Target, an anti-sigma factor from Verrucomicrobiota: MASSDQHTVKPWLDAKLDFAPVVVDLASDGFPLVGGRLDYLDNRPVAALVYQRRKHFINVFAWPAESGTTGTTKTMTRQGYHLLHWVNSDINYWAVSDISDNELQTFKRSFEQQIPPH

Starting binder, a nanobody (VHH): QVQLVESGGGLVQAGGSLRLSCAASGSVSSILSVGWYRQAPGKERELVAAIHLIIDLTYYADSVKGRFTISRDNAKNTVYLQMNSLKPEDTAVYYCAADLVTTIPRYWGQGTQVTVSS

Predicted starting complex, target first:
């Protein structure tokens, strides 16, 4: 679904998933929401959110982590893409983009400010 | 712009094997994931298997786990579906689809027919 409106994208994903993903527009931080899709990773359906940074895109994948899963943010570069993997509030997150690593870290901080505490 | 071409379909006896190929061309470096879908007459299109080319995680539908294997050859820009122990209920048109970092709409191939006789 292509939409910059988080109040359209979130209910659409909520209806298709067994968890409630965080869906926020970050245009005020320079990362406008472009839309979302249902995707499939690690043998389950996941939320995929698409953000834009100038001429580049950021894909964020989210799905429930096993209870008690913790860890530091893991970074890697693969095939010209930077990847970030982290867990926050029992949700696995992956961010994938060809923007600079510094900008992807800035995106992660902006995105994480919108995650409800717990 | 991405184009996907499936091949490898055909008629096979129950218990047999086929390997489907999904060859990608165009802006192939922007492909994040490839999925194999199937659609039998009178049924909805369903996801059978998927591979995320950057994160390197896979998905299989319960109906095909242990029988089907998705794999890739990056040098040929090709994703494969190895289908073993085929059953008549696997009869369908099989489609590959790609999700790109740059777009929300999924790209689709034209499909290849798989027919499993008893």
């Amino acid at each position: 679904m292509a939409s910059s409106d988080q109040h359209t994208v979130k209910p659409w994903l909520d209806a298709k998933l067994d968890f409630a993903p965080v869906v926020v527009d970050l245009a005020s931080d320079g990362f406008p929401l472009v839309g979302g899709r249902l995707d499939y990773l690690d043998n389950r359906p996941v939320a995929a959110l698409v953000y834009q940074r100038r001429k580049h895109f950021i894909n964020v994948f989210a799905w429930p982590a096993e209870s008690g899963t913790t860890g530091t943010t893991k970074t890697m570069t693969r095939q010209g893409y930077h990847l970030l993997h982290w867990v926050n509030s029992d949700i696995n997150y992956w961010a994938v983009s060809d923007i600079s690593d510094n900008e992807l870290q800035t995106f992660k901080r902006s995105f994480e400010q919108q995650i409800p505490p717990h | 712009q991405v184009q996907l071409v499936e091949s490898g379909g055909g008629l096979v006896q129950a218990g047999g094997s086929l390997r489907l190929s999904c060859a990608a061309s165009g802006s192939v470096s922007s492909i994040l994931s490839v999925g194999w879908y199937r659609q039998a007459p009178g049924k909805e299109r369903e996801l059978v298997a998927a591979i995320h080319l950057i994160i390197d995680l896979t998905y299989y539908a319960d109906s095909v786990k242990g029988r089907f294997t998705i794999s890739r050859d990056n040098a040929k820009n090709t994703v494969y579906l190895q289908m073993n122990s085929l059953k008549p209920e696997d009869t369908a048109v099989y489609y590959c689809a790609a999700d790109l970092v740059t777009t929300i709409p999924r790209y689709w191939g034209q499909g290849t027919q798989v027919t499993v006789s008893s």

The site lies mostly on the target's β-strands. It combines hydrophobic and aromatic residues, including Leu41, Phe61, Tyr81, Trp94 and Val96, with charged Arg37, Asp39 and Arg78 and a loop at Asp42 and Asn43. Numbering is sequential along each chain, with no antibody scheme applied. All structures and binding outcomes here are computed predictions, not measurements.

Each round edits the baseline, the best design so far. Edited positions always belong to the binder.

Round 1. In CDR2, Leu53 grazes target Gln79, Ile54 rests on target Gln79, Tyr81 and Leu83, and Leu57 meets target Leu41, Asp42 and Trp63. CDR3's Asp99 forms a salt bridge with target Arg37. Judge p.Leu53Ile/p.Ile54Leu/p.Leu57Ile/p.Asp99Ser: does binding drop?

Prediction: Yes, sharply. No reliable complex emerges. Altered branching may spoil the packing, and serine cannot form the salt bridge, but the effects cannot be separated.

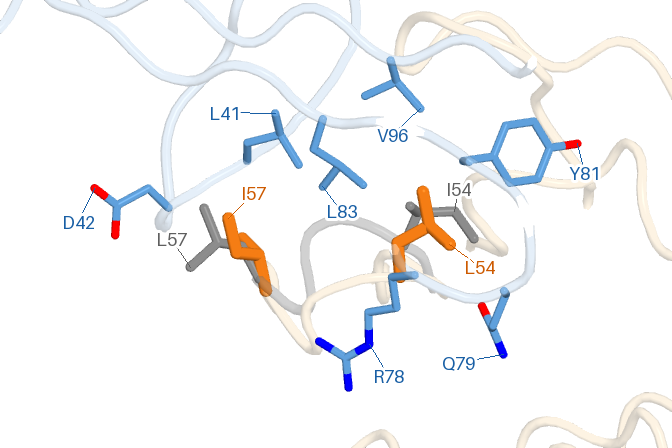
Edits p.Ile54Leu/p.Leu57Ile laid onto the earlier pose near target Leu41 and Tyr81, with old side chains gray, new ones orange and target residues blue. Dashes in these pictures mark polar contacts in a single prediction; the text counts only contacts that most of the models share.

Round 2. CDR1's Leu32 touches target Asn59 and Tyr81. In CDR2, Ile55 lies against target Phe61, Trp94 and Val96, while Asp56 brushes target Arg78. CDR3's Leu100 has no consistent partner. Rate p.Leu32Gln/p.Ile55Val/p.Asp56Ala/p.Leu100Tyr: helps, hurts, or neutral?

Prediction: Hurts. Gln32 hydrogen-bonds to target Asn59, and Val55 gains a backbone hydrogen bond with target Arg78 but loses target Phe61 and Val96. The new bonds may not repay the lost hydrophobic packing.

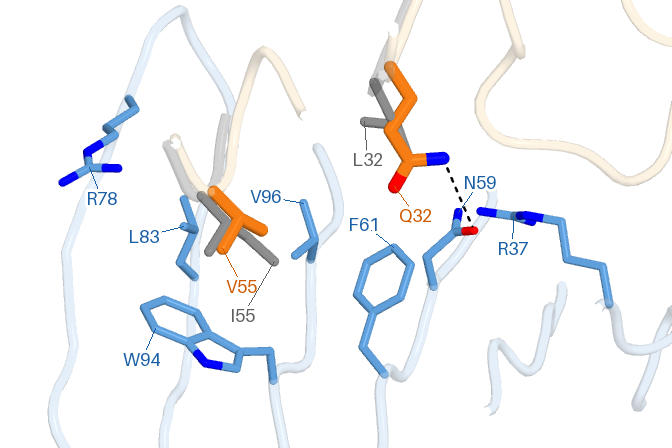
Edits p.Leu32Gln/p.Ile55Val with target Asn59, Phe61, Arg78 and Trp94.

Round 3. His52 in CDR2 sits against target Leu41 and Phe61. Should p.His52Val be avoided?

Prediction: Yes, binding drops steeply. The binder can no longer be placed with confidence. Despite its hydrophobic neighbours, this position may need a polar group, or may not tolerate valine's branching near the backbone.

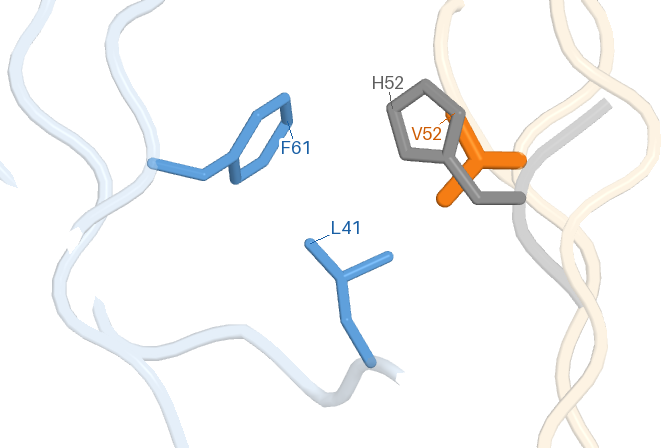
Edit p.His52Val with target Leu41 and Phe61.

Round 4. CDR1's Ser30 skims target Tyr81. In CDR2, Ile55 contacts target Phe61, Trp94 and Val96, and Tyr59 covers target Tyr40, Asn43 and Arg44. CDR3's Ile104 meets target Met1, Ala2, Gly35 and Val50. How is binding affected by p.Ser30Ile/p.Ile55Ala/p.Tyr59Arg/p.Ile104Phe?

Prediction: Very negatively. The pose becomes uncertain. Shrinking Ile55 and removing the Tyr59 ring plausibly cost packing, though no edit can be singled out.

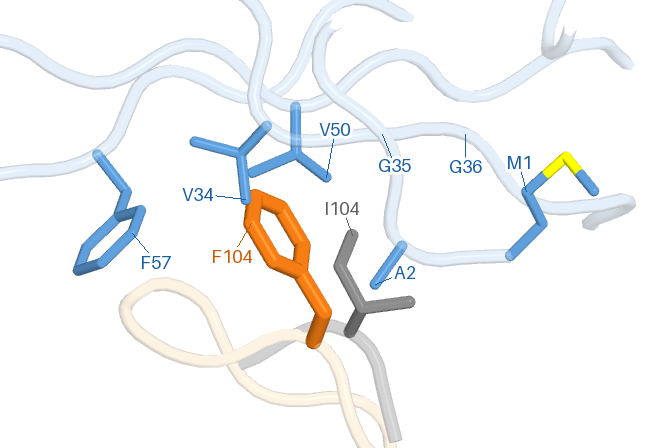
Edit p.Ile104Phe laid onto the earlier pose, with target Met1, Ala2, Gly35 and Val50.

Round 5. His52 touches target Leu41 and Phe61, Ile54 meets target Gln79, Tyr81 and Leu83, and Asp99 pairs with target Arg37. Leu100 lacks a lasting contact. Does p.His52Phe/p.Ile54Val/p.Asp99Leu/p.Leu100Gln strengthen binding?

Prediction: No, binding gets much weaker. There is no dependable pose to inspect. Lost polarity at 52, shorter reach at 54 and lost charge at 99 are all possible causes.

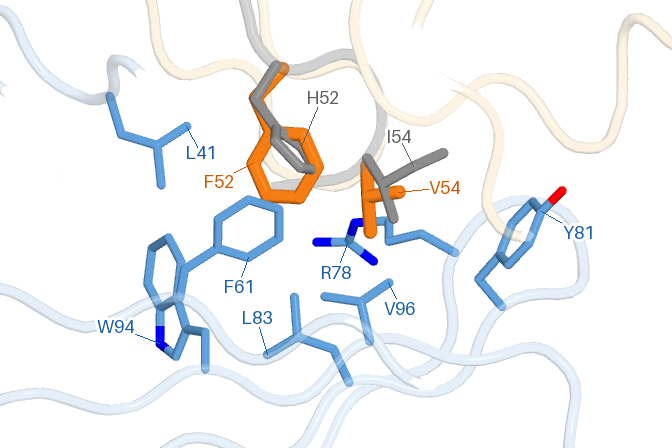
Edits p.His52Phe/p.Ile54Val with target Leu41, Phe61, Tyr81 and Leu83.

Round 6. Leu53 grazes target Gln79, while Leu57 and Tyr59 together cover target Tyr40 through Arg44, plus Trp63. Ile104 touches target Met1, Ala2, Gly35 and Val50. Judge p.Leu53Phe/p.Leu57Val/p.Tyr59Ile/p.Ile104Ser: does binding drop?

Prediction: Yes, it drops a long way. No clear binding arrangement remains, perhaps because the smaller side chains at 57 and 59 fit poorly around the target loop.

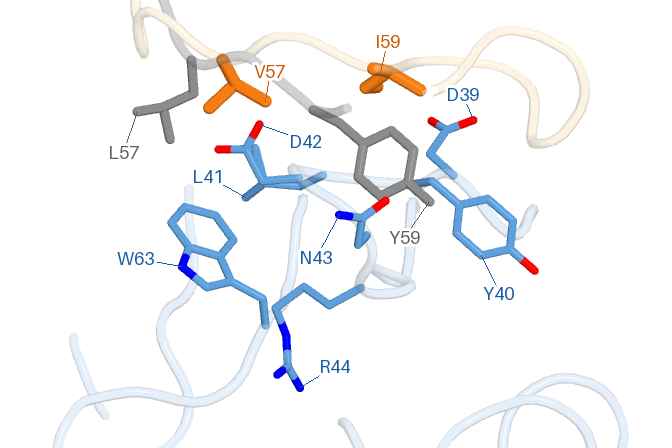
Edits p.Leu57Val/p.Tyr59Ile with target Tyr40 through Arg44 and Trp63.

Round 7. Ile54 in CDR2 rests on target Gln79, Tyr81 and Leu83. Rate p.Ile54Tyr: helps, hurts, or neutral?

Prediction: Helps, and this variant becomes the baseline. Tyr54 keeps target Tyr81 and Leu83 and trades Gln79 for packing and a backbone hydrogen bond with target Arg78. The broad ring probably covers this patch better, outweighing the loss of binder Ser29's backbone hydrogen bond to target Tyr81.

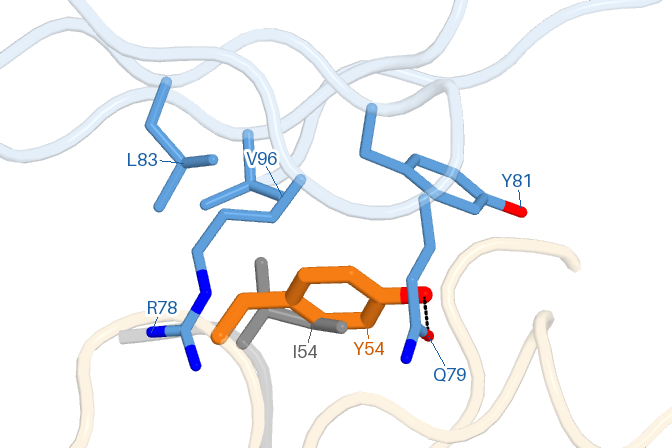
Edit p.Ile54Tyr with target Arg78, Gln79, Tyr81 and Leu83.

Round 8. Tyr59 in CDR2 lies against target Tyr40, Asn43 and Arg44. Should p.Tyr59Asn be avoided?

Prediction: Yes, binding falls heavily. The complex is no longer modelled reliably. Asparagine can hydrogen-bond, but it likely lacks the surface that a ring offers to the target's tyrosine and arginine.

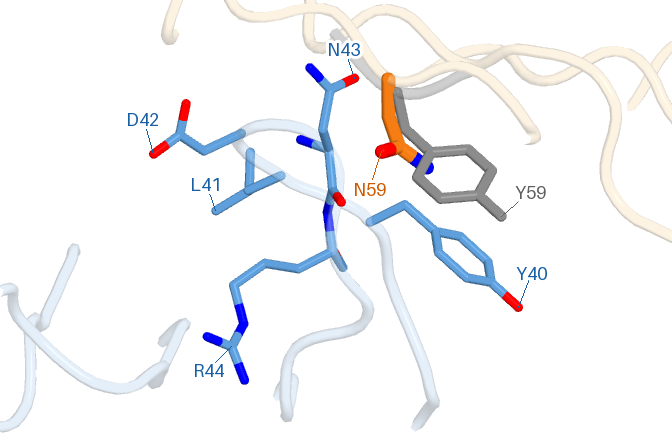
Edit p.Tyr59Asn with target Tyr40, Asn43 and Arg44.

Round 9. His52 contacts target Leu41 and Phe61, and Leu53 now brushes target Arg78. In CDR3, Thr103 has no regular partner and Ile104 touches target Gly35 and Val50. How is binding affected by p.His52Asn/p.Leu53Lys/p.Thr103Ser/p.Ile104Pro?

Prediction: Positively, so all four edits enter the baseline. Asn52 keeps target Leu41, while Lys53 and Pro104 make no lasting contact. Ser103 meets target Trp12 and hydrogen-bonds to the backbone of target Leu38. Binder Ser33 gains a hydrogen bond to target Asp39, and binder Ser29 regains its bond, though binder Val101 loses one to target Asn59. Proline may reshape CDR3 favorably, but the credit belongs to the set.

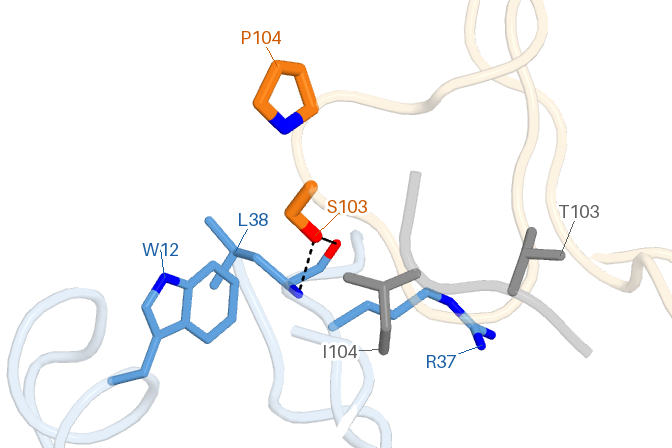
Edits p.Thr103Ser/p.Ile104Pro, the old binder laid onto the new pose, with target Trp12, Arg37 and Leu38.

Round 10. Leu32 in CDR1 now nestles against target Asn59, Phe61 and Val96. Does p.Leu32Arg strengthen binding?

Prediction: No, binding gets far weaker. Arg32 retains only target Asn59. A charged group is probably a poor match for the nonpolar surface that leucine covers.

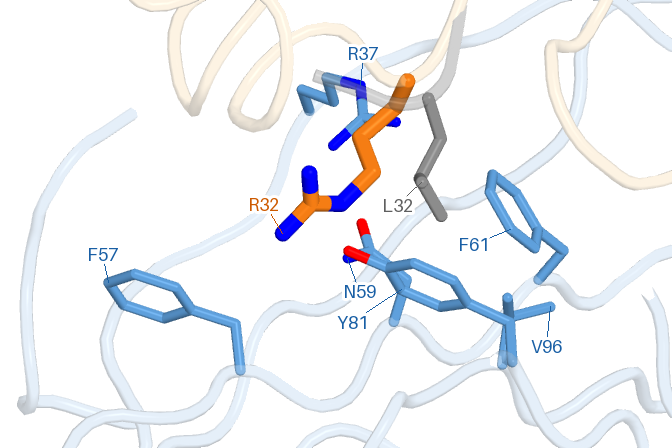
Edit p.Leu32Arg with target Asn59, Phe61 and Val96.

Round 11. Leu100 in CDR3 now touches target Val50 and Phe57 and has a backbone hydrogen bond with target Arg37. Judge p.Leu100Ile: does binding drop?

Prediction: No, it holds about steady, and the baseline keeps leucine. Ile100 loses target Val50 but preserves the other contacts, which suggests that either hydrophobic shape serves here.

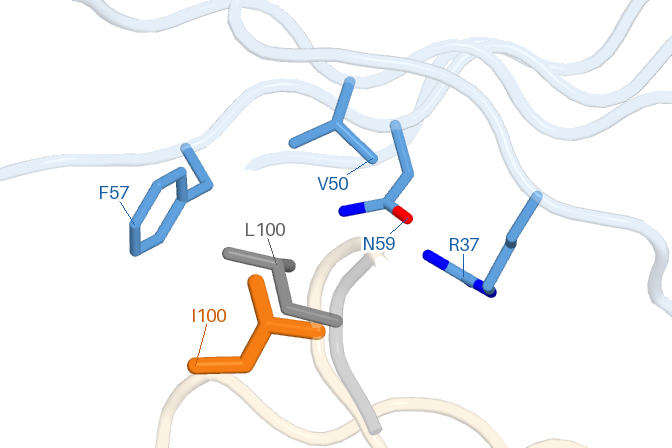
Edit p.Leu100Ile with target Arg37, Val50 and Phe57.

Round 12. In CDR1, Ser30 touches target Phe57 and Ser33 hydrogen-bonds to target Asp39. Asp56 forms a salt bridge with target Arg78, while Asp99 now only grazes target Arg37. Rate p.Ser30Tyr/p.Ser33Arg/p.Asp56Gly/p.Asp99Asn: helps, hurts, or neutral?

Prediction: Hurts badly. The binder finds no convincing placement. Bulky replacements for both serines may crowd the interface, though the lost charges could also contribute.

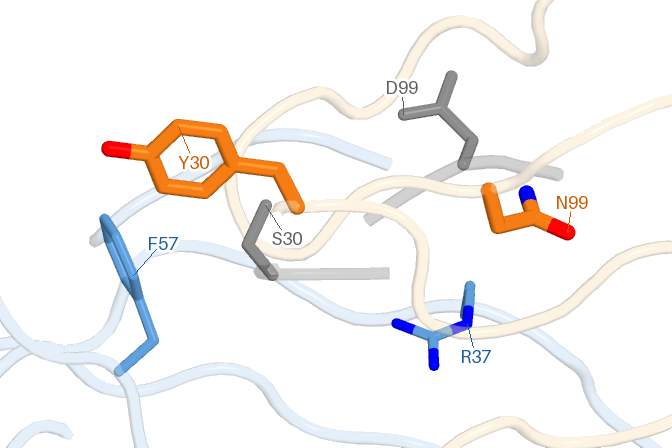
Edits p.Ser30Tyr/p.Asp99Asn with target Arg37 and Phe57.

Round 13. Ser30 in CDR1 rests against target Phe57. Should p.Ser30Lys be avoided?

Prediction: No, it boosts binding and joins the baseline. Lys30 itself holds no stable contact. Binder Asp99 recovers its salt bridge with target Arg37, although near the like-charged target Asp39, and binder Val101 recovers its backbone hydrogen bond to target Asn59. Some contacts with target Met1, Ala2 and Tyr81 go. The benefit may be indirect, and the contacts do not fully explain it.

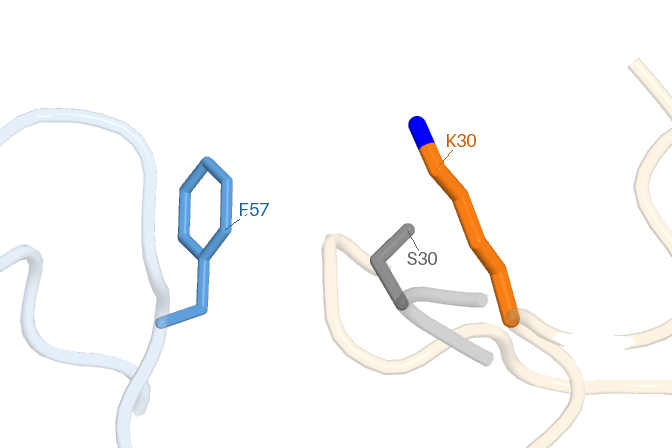
Edit p.Ser30Lys with target Phe57.

Round 14. Tyr54 in CDR2 covers target Arg78, Tyr81, Leu83 and Val96, with a backbone hydrogen bond to that arginine. How is binding affected by p.Tyr54Arg?

Prediction: Negatively, by a wide margin. Arg54 keeps the backbone bond but stops packing against target Arg78 and Leu83. The ring's coverage likely matters, and a positive charge near the target's arginine may add repulsion.

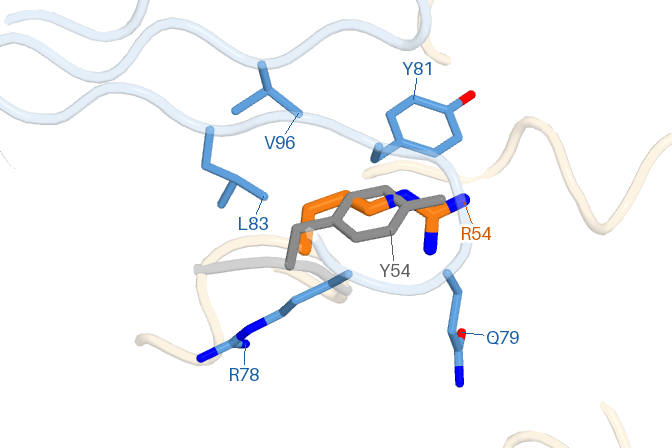
Edit p.Tyr54Arg with target Arg78, Tyr81, Leu83 and Val96.

Round 15. Ser33 in CDR1 hydrogen-bonds to target Asp39. Does p.Ser33Gly strengthen binding?

Prediction: No, binding weakens greatly. No trustworthy pose results. Glycine removes the hydroxyl that can partner the target's carboxylate and also makes the backbone more flexible; either could be responsible.

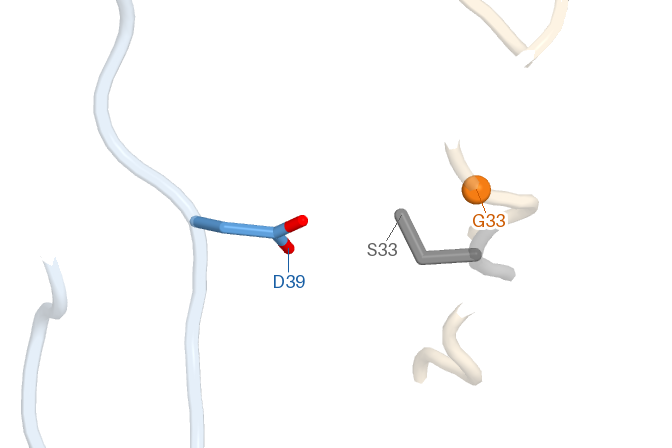
Edit p.Ser33Gly with target Asp39.

Round 16. Leu32 touches target Asn59 and Phe61. In CDR3, Asp99 pairs with target Arg37, Thr102 meets target Phe57, and Pro104 now rests on target Met1 and Ala2. Judge p.Leu32Tyr/p.Asp99Trp/p.Thr102Phe/p.Pro104Val: does binding drop?

Prediction: Yes, steeply. Tyr32 adds target Val96, Trp99 moves to target Tyr40 and Phe102 adds target Ala2, while Val104 only skims target Met1. The salt bridge disappears, as do hydrogen bonds from binder Val101 and Arg106 to target Asn59 and Leu38, respectively. The added aromatic packing apparently cannot replace these polar links.

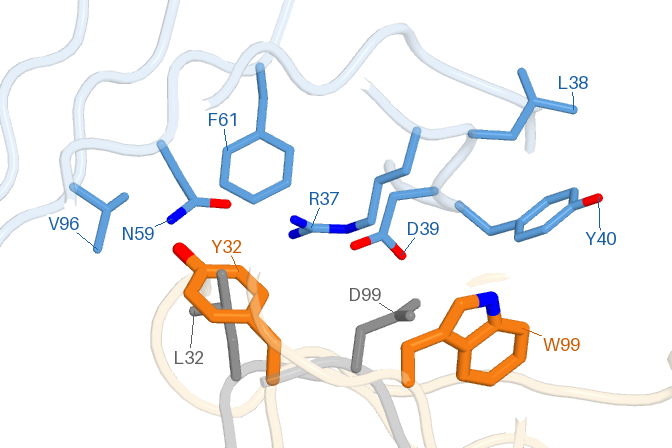
Edits p.Leu32Tyr/p.Asp99Trp with target Arg37, Tyr40, Asn59 and Phe61.

Round 17. Thr58 in CDR2 forms backbone-to-backbone hydrogen bonds with target Asp42 and Asn43. Rate p.Thr58Gln: helps, hurts, or neutral?

Prediction: Neutral, so the baseline stays. Gln58 makes the same bonds, presumably because they do not involve the side chain. Binder Asp56 loses its salt bridge with target Arg78 at little apparent cost.

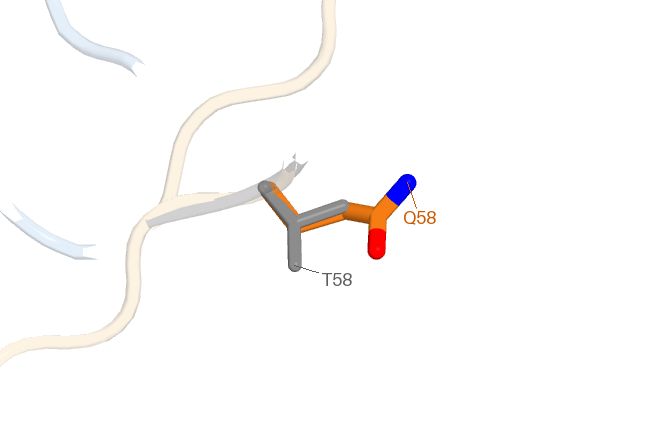
Close-up of edit p.Thr58Gln.

The best design carries p.Ser30Lys/p.His52Asn/p.Leu53Lys/p.Ile54Tyr/p.Thr103Ser/p.Ile104Pro, from rounds 7, 9 and 13. It is predicted to bind far better than the starting binder, through a confidently modelled interface.

Final binder: QVQLVESGGGLVQAGGSLRLSCAASGSVSKILSVGWYRQAPGKERELVAAINKYIDLTYYADSVKGRFTISRDNAKNTVYLQMNSLKPEDTAVYYCAADLVTSPPRYWGQGTQVTVSS

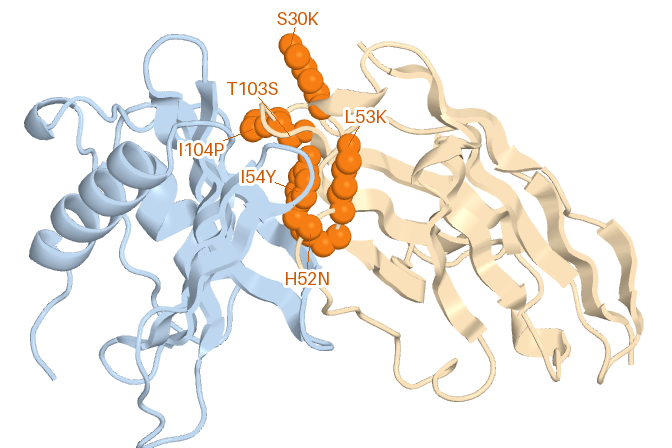
The whole final complex, with the target pale blue, the binder pale orange and side chains that differ from the start as orange spheres.

Against this target, the predictions favor a binder whose CDR2 supplies broad hydrophobic and aromatic packing. They prefer tyrosine at 54, over target Arg78, Tyr81, Leu83 and Val96, and tyrosine at 59, against target Tyr40, Asn43 and Arg44. Binder Ile55 and Leu57 cover the patch around target Leu41, although they are only ever edited in groups. Position 52 appears to suit polar asparagine or histidine, and position 58 works through its backbone.

In CDR1, the predictions favor leucine at 32 against target Phe61, serine at 33 for target Asp39, and lysine at 30 despite its lack of a direct partner. In CDR3 they support keeping Asp99 opposite target Arg37, along with Ser103 and Pro104, all on the evidence of combined edits. Position 100 accepts leucine or isoleucine.

The clearest changes to avoid are arginine at 32 or 54, glycine at 33, valine at 52 and asparagine at 59, since each alone is predicted to weaken binding greatly.